Reshaping a nanobody against a Streptomyces tetratricopeptide repeat protein

A single arginine stands out in the site examined here, a largely helical surface rich in tyrosine and leucine. The target is a tetratricopeptide repeat protein from Streptomyces, possibly just one domain of it, and the binder is a nanobody. All structures and changes in binding described here are computed, and none is measured.

Target sequence: MPLAERALRIDEAAYGPDDPYVSFDLVALATVHADLGDYATAVPLIARALRIREAHYPPDHLYIGYALLFKAQALHALNDPSAGEPARRGADILHRQLGRTHPKTEDAFALADRLRG

Starting nanobody: QVQLQESGGGLVQAGGSLRLSCAVSGSLDDSYLLGWYRQAPGKQREFVASIYGQTNTNYRDSVKGRFTISRDNAKNTVYLQMNSLKPEDTAVYYCNAIREPWLPDSGIYIYWGQGTQVTVSS

Backbone model:
């Protein structure tokens, strides 16, 4: 936890709060919170990371898809019925980028099917 | 354990070409995206291009059609071929390797190179 928070602060200072690199620090910090069961803290961190990625990457980029899938998992852990939409959108991105038979695409569709809302 | 080292930068006239190389020392598994970013003085670092696997490439709109990312697995190297260069392409170019940290195999999720300067004169 403290190392992930420190990394985020260092990179925000060095690169600015909206640098693409900061989005990966945010996901790393969100992962630590999620591993501890603190999904309420993880969701806002993932949402901020997704906003940064949408501003800096093409709209169909894998990093946007990955952030959407993580957001879906975190919302589902909070029993939030809105988890289905980011799961479907994330799976669609992986399908377009990696192809139908890629293992990561198959995992994403399995997640989206579980989270039908 | 993994290190990325850029080379091939330099001074070039507008309309010219350069090929940047990024040598990867160590081992990266297939979950990493390889990419190029650039930063001009006083500006935010920006995405340029990425490659996943052998054929999944993405480009910033302003370089699409002029720049090509590729990789040579035998040499463990990523390339950025830059054609029709413009003064606005002047920047320090960084290569990187990124995996998404929420995936089950959590480890070092980002590696950056030290950067190589590209200067395009008018």
């Amino acid at each position: 936890m403290p190392l992930a928070e420190r990394a985020l602060r260092i990179d925000e200072a060095a690169y600015g709060p909206d640098d693409p690199y900061v989005s990966f620090d945010l996901v790393a910090l969100a992962t630590v919170h999620a591993d501890l069961g603190d999904y309420a803290t993880a969701v806002p961190l993932i949402a901020r990371a997704l906003r940064i990625r949408e501003a800096h990457y093409p709209p169909d980029h894998l990093y946007i898809g990955y952030a959407l899938l993580f957001k879906a998992q975190a919302l589902h852990a909070l029993n939030d019925p809105s988890a289905g939409e980011p799961a479907r959108r994330g799976a669609d991105i992986l399908h377009r980028q990696l192809g139908r038979t890629h293992p990561k695409t198959e995992d994403a569709f399995a997640l989206a099917d579980r989270l039908r809302g | 354990q993994v290190q990325l080292q850029e080379s091939g930068g330099g001074l070039v006239q507008a309309g010219g070409s350069l090929r940047l190389s990024c040598a990867v020392s160590g081992s990266l598994d297939d979950s990493y995206l390889l990419g190029w970013y650039r930063q001009a003085p006083g500006k935010q670092r920006e995405f340029v291009a990425s490659i996943y696997g052998q054929t999944n490439t993405n480009y910033r709109d302003s370089v699409k059609g002029r720049f090509t990312i590729s990789r040579d697995n035998a040499k463990n190297t990523v390339y950025l071929q830059m054609n029709s260069l413009k003064p606005e392409d002047t920047a320090v170019y960084y290569c990187n390797a990124i995996r998404e940290p929420w995936l089950p195999d959590s480890g070092i999720y980002i590696y950056w190179g030290q950067g190589t300067q590209v200067t395009v004169s008018s």

Residues are numbered sequentially along each chain, without an antibody numbering scheme. At the start, the nanobody touches the target with its framework and all three binding loops, CDR1, CDR2 and CDR3. Its Glu100 forms a salt bridge with that arginine, target Arg53. Each step alters the working design, the best one so far, and is compared with it.

The first step is Pro101Met in CDR3, and predicted binding stays about the same. The proline rests on target Val27 and Ala28, whereas the longer methionine only grazes target Lys104. The pose shifts, and framework Tyr37 trades its hydrogen bond to target Tyr57 for one to target Asp19. Gains and losses may simply cancel. The working design keeps its proline.

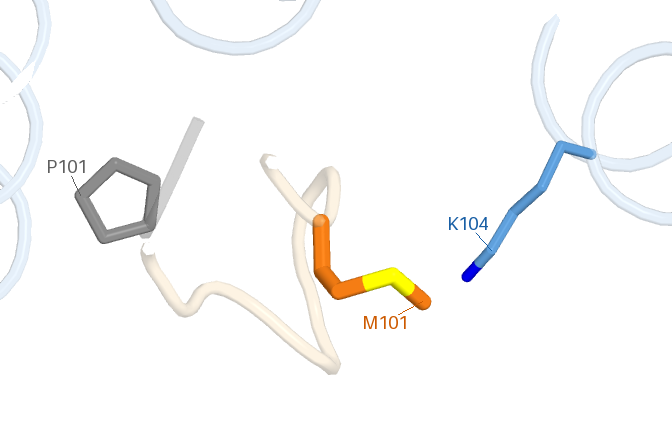
Pro101Met near target Lys104, with the old binder laid onto the new pose, the old side chain gray, the new one orange and target residues blue. The close-ups each come from a single predicted structure, whose polar contacts are dashed; only those that persist from model to model count as bonds in the text.

Ile98Val, also in CDR3, gives a far better predicted binder and is carried forward. Valine is one methyl group smaller, yet lies against the same target residues, Phe24 and Tyr63. Elsewhere, nanobody Tyr52 reaches target Lys104, and nanobody Trp102 gains target Leu94 while leaving Phe70 and Gln73. The loop may be settling differently, but these contacts do not explain so large a gain.

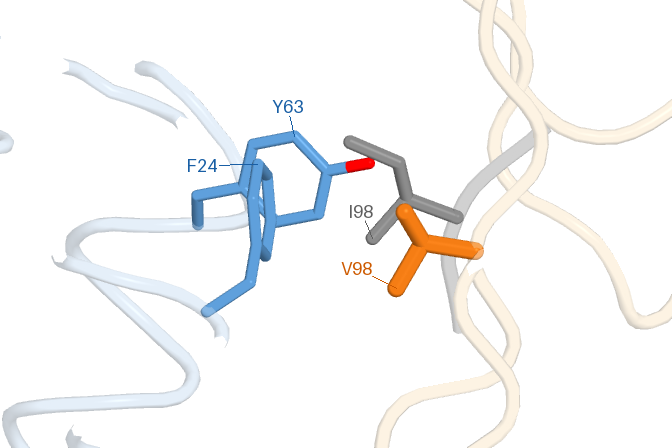
Ile98Val beside target Phe24 and Tyr63.

The next step combines Tyr59Phe in CDR2 with Glu100Arg, Leu103Asp and Ser106Gly in CDR3. The variant is a far poorer predicted binder and is dropped, with no reliable pose to inspect. Arginine would put a positive charge where Glu100 pairs with target Arg53, and aspartate would replace a leucine that leans on target Gln73 and Leu111. Tyr59 and Ser106 hardly touch the target. Charge repulsion is a plausible cause, though no single change can be blamed.

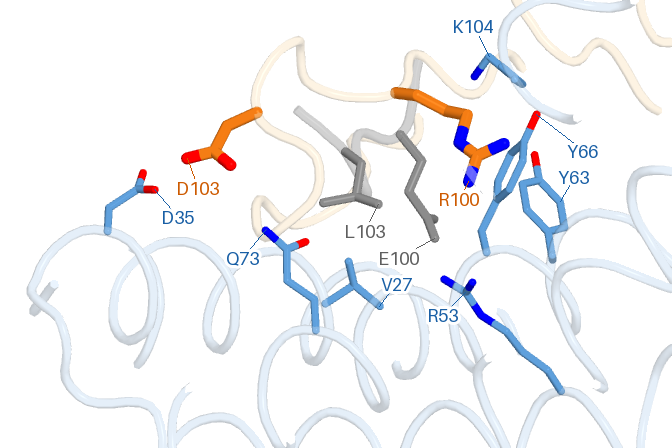
Glu100Arg and Leu103Asp laid onto the earlier pose, with target residues including Arg53, Tyr66 and Gln73.

Tyr52Phe and Tyr59Lys in CDR2, together with Glu100Gln and Ser106Asn, make a far poorer predicted binder, which is set aside. Its placement is uncertain. Tyr52 lies against target Leu62, Leu98 and Lys104, and phenylalanine keeps its ring but lacks its hydroxyl. Glutamine keeps the shape of Glu100 but lacks the charge for a salt bridge to target Arg53. Even such conservative changes may remove something important, though their effects cannot be separated here.

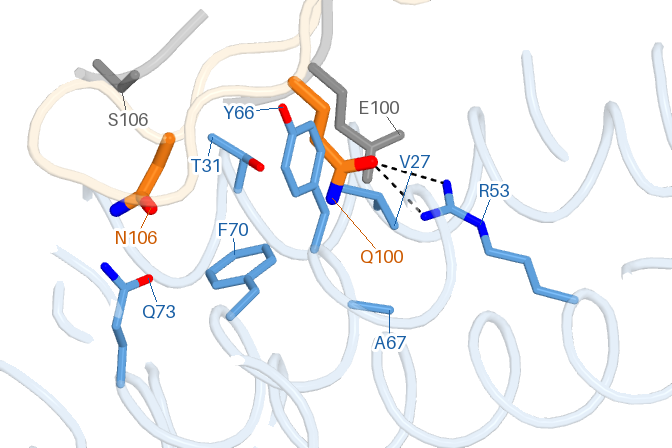
Glu100Gln and Ser106Asn, with target residues including Thr31, Arg53 and Tyr66.

With Ser106Tyr alone, the nanobody is neither a better nor a poorer predicted binder. The serine just brushes target Thr31 and Asp35, and the tyrosine finds no lasting partner. A large ring seems to add little at this edge of the interface, and the serine stays.

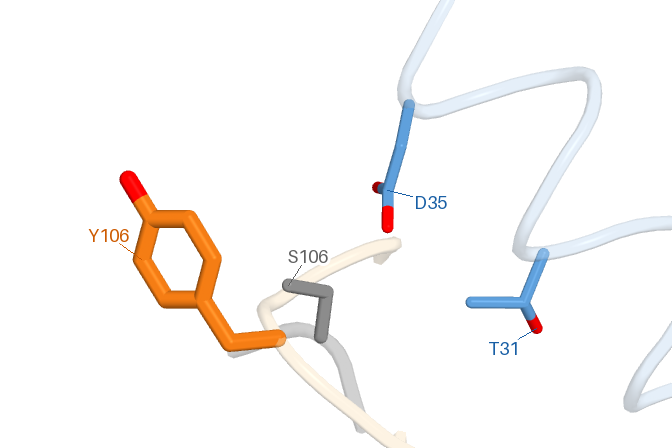
Ser106Tyr near target Thr31 and Asp35.

Tyr52Ser yields a far poorer predicted binder and is rejected. The model can no longer place the nanobody with confidence. Serine retains a hydroxyl but cannot cover target Leu62 and Leu98 or reach toward Lys104 as tyrosine does. Because this change is made alone, it points directly to position 52, where the tyrosine's bulk and reach probably help anchor CDR2.

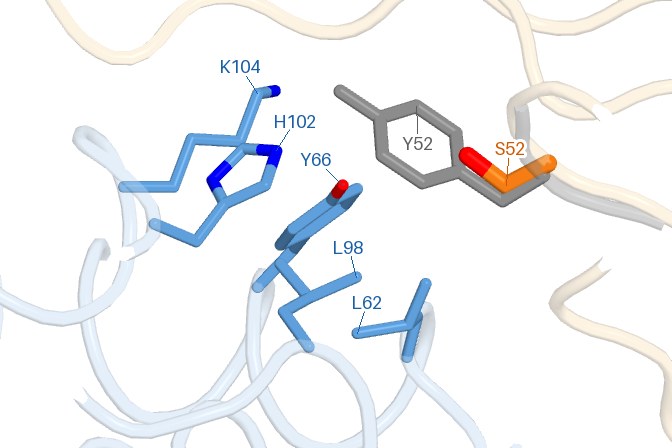
Tyr52Ser laid onto the earlier pose, with target residues including Leu62, Leu98 and Lys104.

Asn96Asp, at the base of CDR3, leaves predicted binding essentially unchanged. Asparagine skims target Phe24, and aspartate skims both Phe24 and Tyr21. Neither aromatic residue offers the new negative charge a salt bridge, which may be why it brings nothing. The change is not kept.

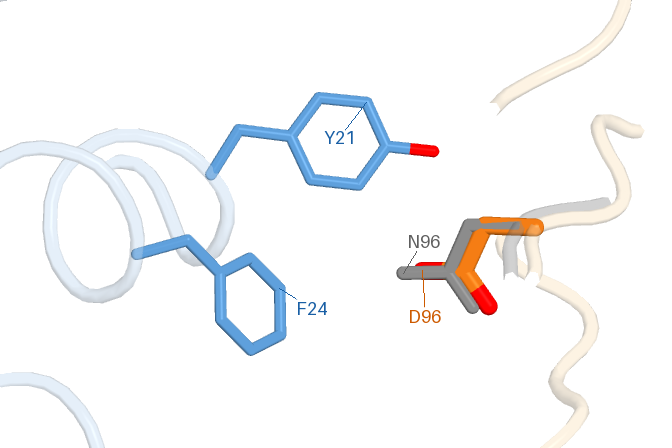
Asn96Asp beside target Tyr21 and Phe24.

Leu103Trp produces a better predicted binder and joins the working design. The leucine sits against target Gln73 and Leu111, while the larger tryptophan makes only light contact with Gln73. The gains appear among its CDR3 neighbors: Trp102 forms a hydrogen bond to target Asp107, Ser106 forms one to target Asp35, and Glu100 meets target Tyr63. The benefit may therefore come from how the bulky ring positions the loop.

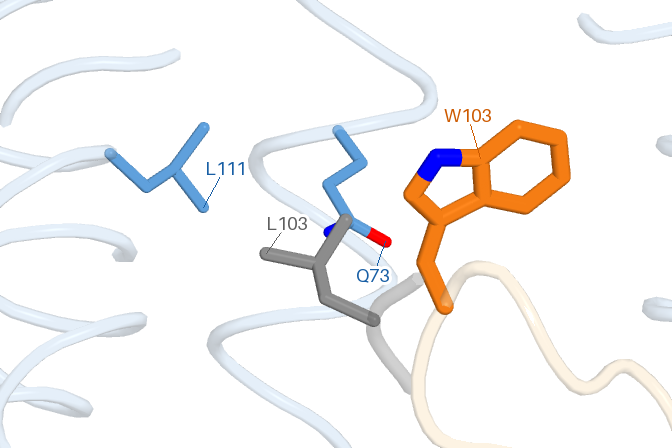
Leu103Trp with target Gln73 and Leu111.

After Trp102Phe, the nanobody is a poorer predicted binder, so the tryptophan stays. Both rings contact target Tyr66, Leu69, Leu94, Lys104 and Asp107, and phenylalanine also touches Ala108. It has no ring NH, however, so the hydrogen bond to target Asp107 goes, as does the bond from nanobody Ser106 to target Asp35. The smaller ring may also fill this mostly nonpolar pocket less fully, despite having similar neighbors.

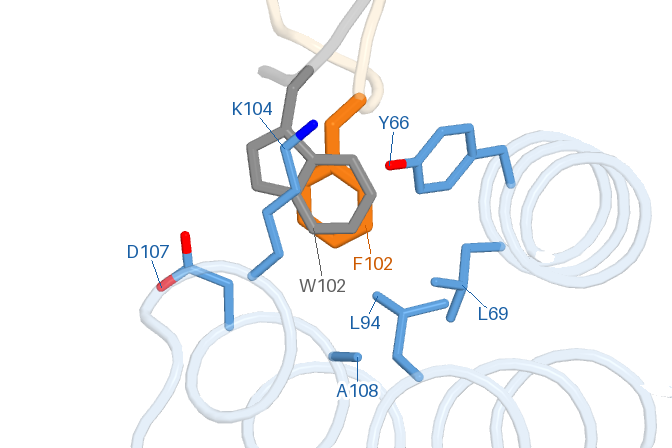
Trp102Phe among target Tyr66, Leu69, Leu94, Lys104, Asp107 and Ala108.

Tyr52Arg and Asn56Asp in CDR2 come next, with Pro101Asn and Ser106Phe. The result is a far poorer predicted binder, without a dependable pose, and it is discarded. Tyr52 by now hydrogen bonds to target Lys104, so arginine would bring like charges together. The other changes disturb hydrogen bonds from Asn56 to target Gln97 and from Ser106 to target Asp35, as well as the proline's contact with target Val27 and Thr31. Losing the tyrosine could be enough, but that is not isolated here.

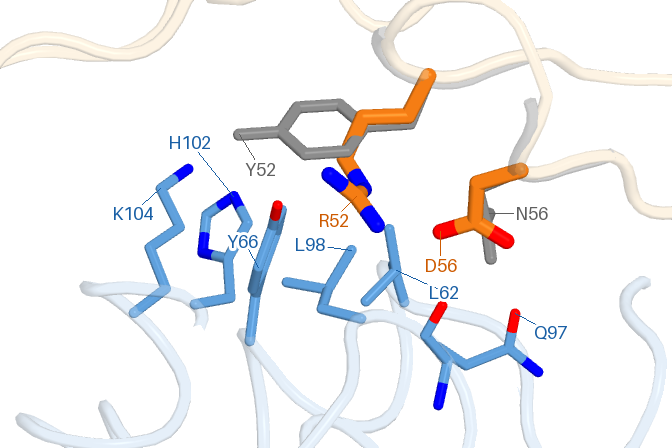
Tyr52Arg and Asn56Asp laid onto the earlier pose, with target residues including Leu62, Gln97, Leu98 and Lys104.

Leu33Arg in CDR1, Ser50Tyr and Tyr52Ile in CDR2, and Ser106Lys together give a far poorer predicted binder. No trustworthy pose emerges, and none of the changes is kept. Arginine would push a charge into the spot where Leu33 meets target His61, Leu62 and Tyr63. A tyrosine might crowd the place where Ser50 hydrogen bonds to target His61, and isoleucine lacks the ring and hydroxyl of Tyr52. Any of these could contribute.

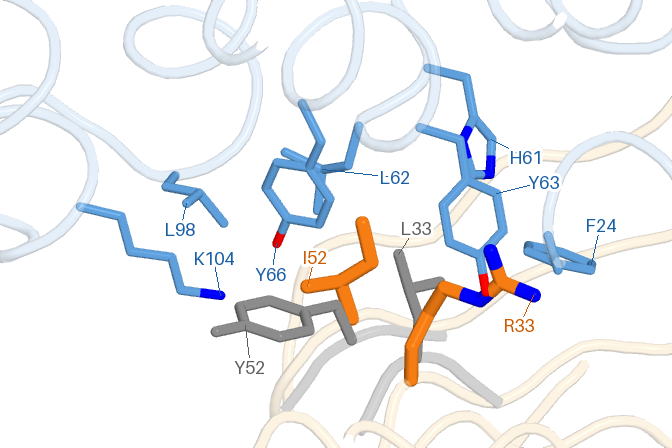
Tyr52Ile and Leu33Arg laid onto the earlier pose, with target residues including His61, Leu62, Tyr63 and Leu98.

Asp105Ser in CDR3 makes a poorer predicted binder and is not adopted. Neither side chain holds a steady contact with the target, so direct contacts do not account for the loss. Nearby, nanobody Pro101 leaves target Val27 and Thr31, while Glu100 swaps target Tyr63 for Val27. The aspartate may help maintain the loop's shape.

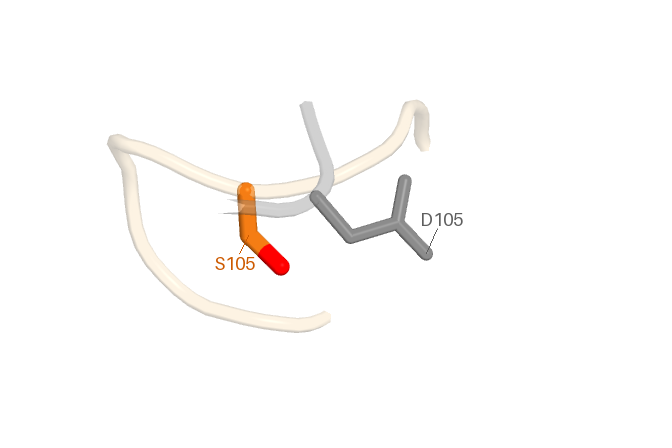
Asp105Ser, with no target residue close enough to be drawn.

Ser31Asp and Leu33Thr in CDR1, combined with Asn56Ile and Pro101Gly, give a better predicted binder, and all are carried forward. Where Ser31 has no steady partner, aspartate forms a salt bridge with target Lys104. Threonine keeps only target Tyr63 from the leucine's contacts. Isoleucine gives up the hydrogen bonds to target Gln97 and instead lies along Gln97 and Leu98. Glycine leaves target Val27 and Thr31 and barely reaches Tyr66.

Elsewhere in the nanobody, the backbone of Glu100 now hydrogen bonds to target Lys104, while Tyr52 no longer does. Trp102 loses its bond to target Asp107 but gains contact with Phe70 and Ala108, suggesting that its fit matters more than that bond. The new salt bridge is an appealing explanation for the gain, but the credit belongs to the group.

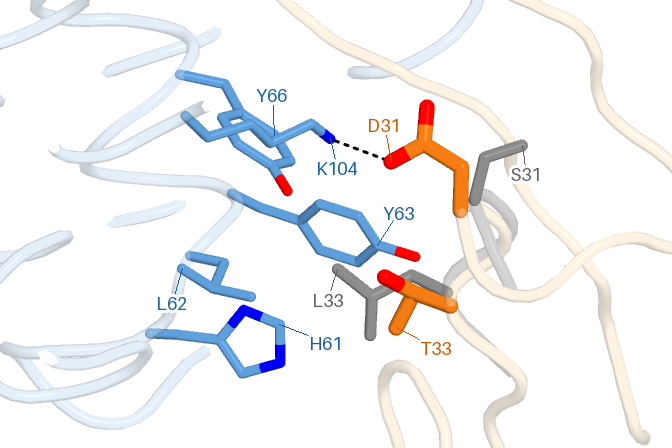
Leu33Thr and Ser31Asp, with target residues including Leu62, Tyr63 and Lys104.

Thr33Ile is about as good a predicted binder as the working design. Isoleucine keeps target Tyr63 and regains His61 and Leu62, but the backbone of nanobody Glu100 loses its bond to target Lys104. More nonpolar contact here brings no evident net benefit, and threonine remains.

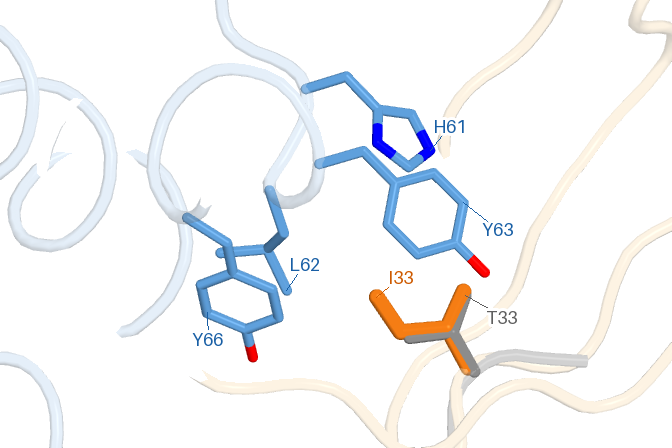
Thr33Ile beside target His61, Leu62, Tyr63 and Tyr66.

Val98Ile restores the starting residue, and predicted binding hardly moves. Both side chains lie against target Phe24 and Tyr63, and valine is retained. The large advantage valine showed earlier thus seems to depend on the surrounding sequence, which has since changed.

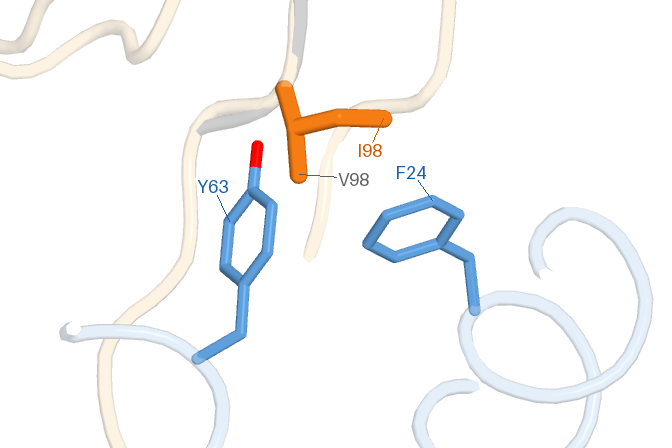
Val98Ile beside target Phe24 and Tyr63.

Tyr52Arg and Ile56Gln in CDR2, with Glu100Lys and Pro104Ala in CDR3, lead to a far poorer predicted binder that is not kept. Its pose cannot be resolved with confidence. Arginine would replace the ring covering target Leu62 and Leu98, and lysine would face target Arg53 with a like charge. The isoleucine against target Leu98 and the proline against target Gln73 go too, so the cause cannot be assigned.

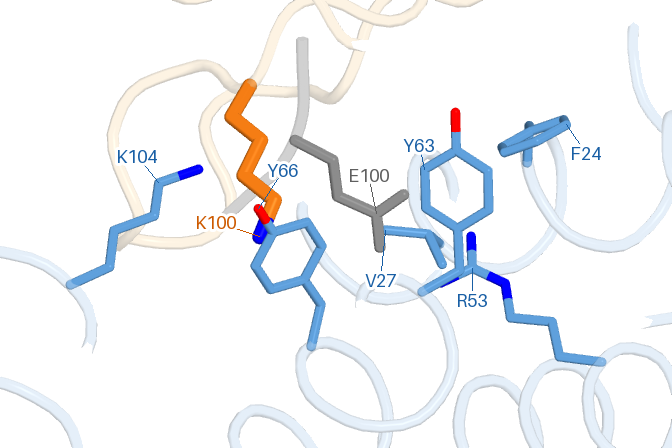
Glu100Lys laid onto the earlier pose, with target residues including Arg53, Tyr66 and Lys104.

The best design overall carries Ser31Asp, Leu33Thr, Asn56Ile, Ile98Val, Pro101Gly and Leu103Trp. It is a far better predicted binder than the start, and its interface is modelled with confidence. In this complex, nanobody Trp103 lies against target Ala34, Tyr39, Phe70 and Gln73 and hydrogen bonds to Asp35.

Final nanobody: QVQLQESGGGLVQAGGSLRLSCAVSGSLDDDYTLGWYRQAPGKQREFVASIYGQTITNYRDSVKGRFTISRDNAKNTVYLQMNSLKPEDTAVYYCNAVREGWWPDSGIYIYWGQGTQVTVSS

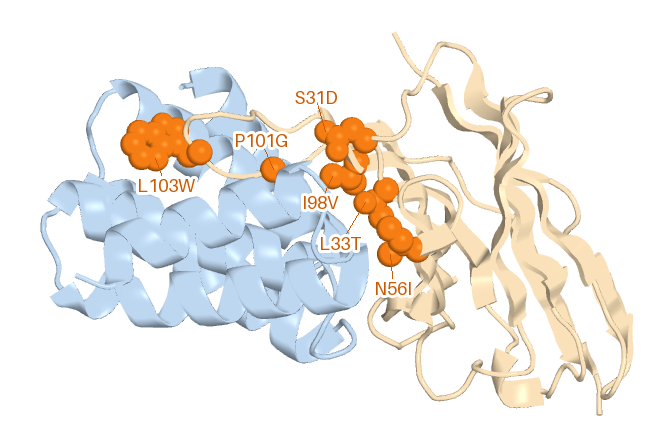
The whole final complex, with the target pale blue, the binder pale orange and side chains that differ from the start as orange spheres.

For this target, the predictions favor large aromatic side chains at key nanobody positions: Tyr52 over target Leu62 and Leu98, Trp102 in the pocket around target Tyr66, Leu69 and Leu94, and Trp103 next to it. Single changes support each of these, and also support keeping Asp105. The predictions also favor acids facing the target's positive charges, Glu100 at Arg53 and Asp31 at Lys104, although that evidence comes only from combined changes.

A branched nonpolar residue suits position 98 against target Phe24 and Tyr63, and position 33 accepts threonine or isoleucine. Framework Tyr37, Arg45, Phe47 and Trp112 also contact the target but are never varied. The predictions argue against shrinking Tyr52 or Trp102 and, less directly, against positive charge at 52 or 100. Extra bulk at 106 or extra charge at 96 earns no predicted gain.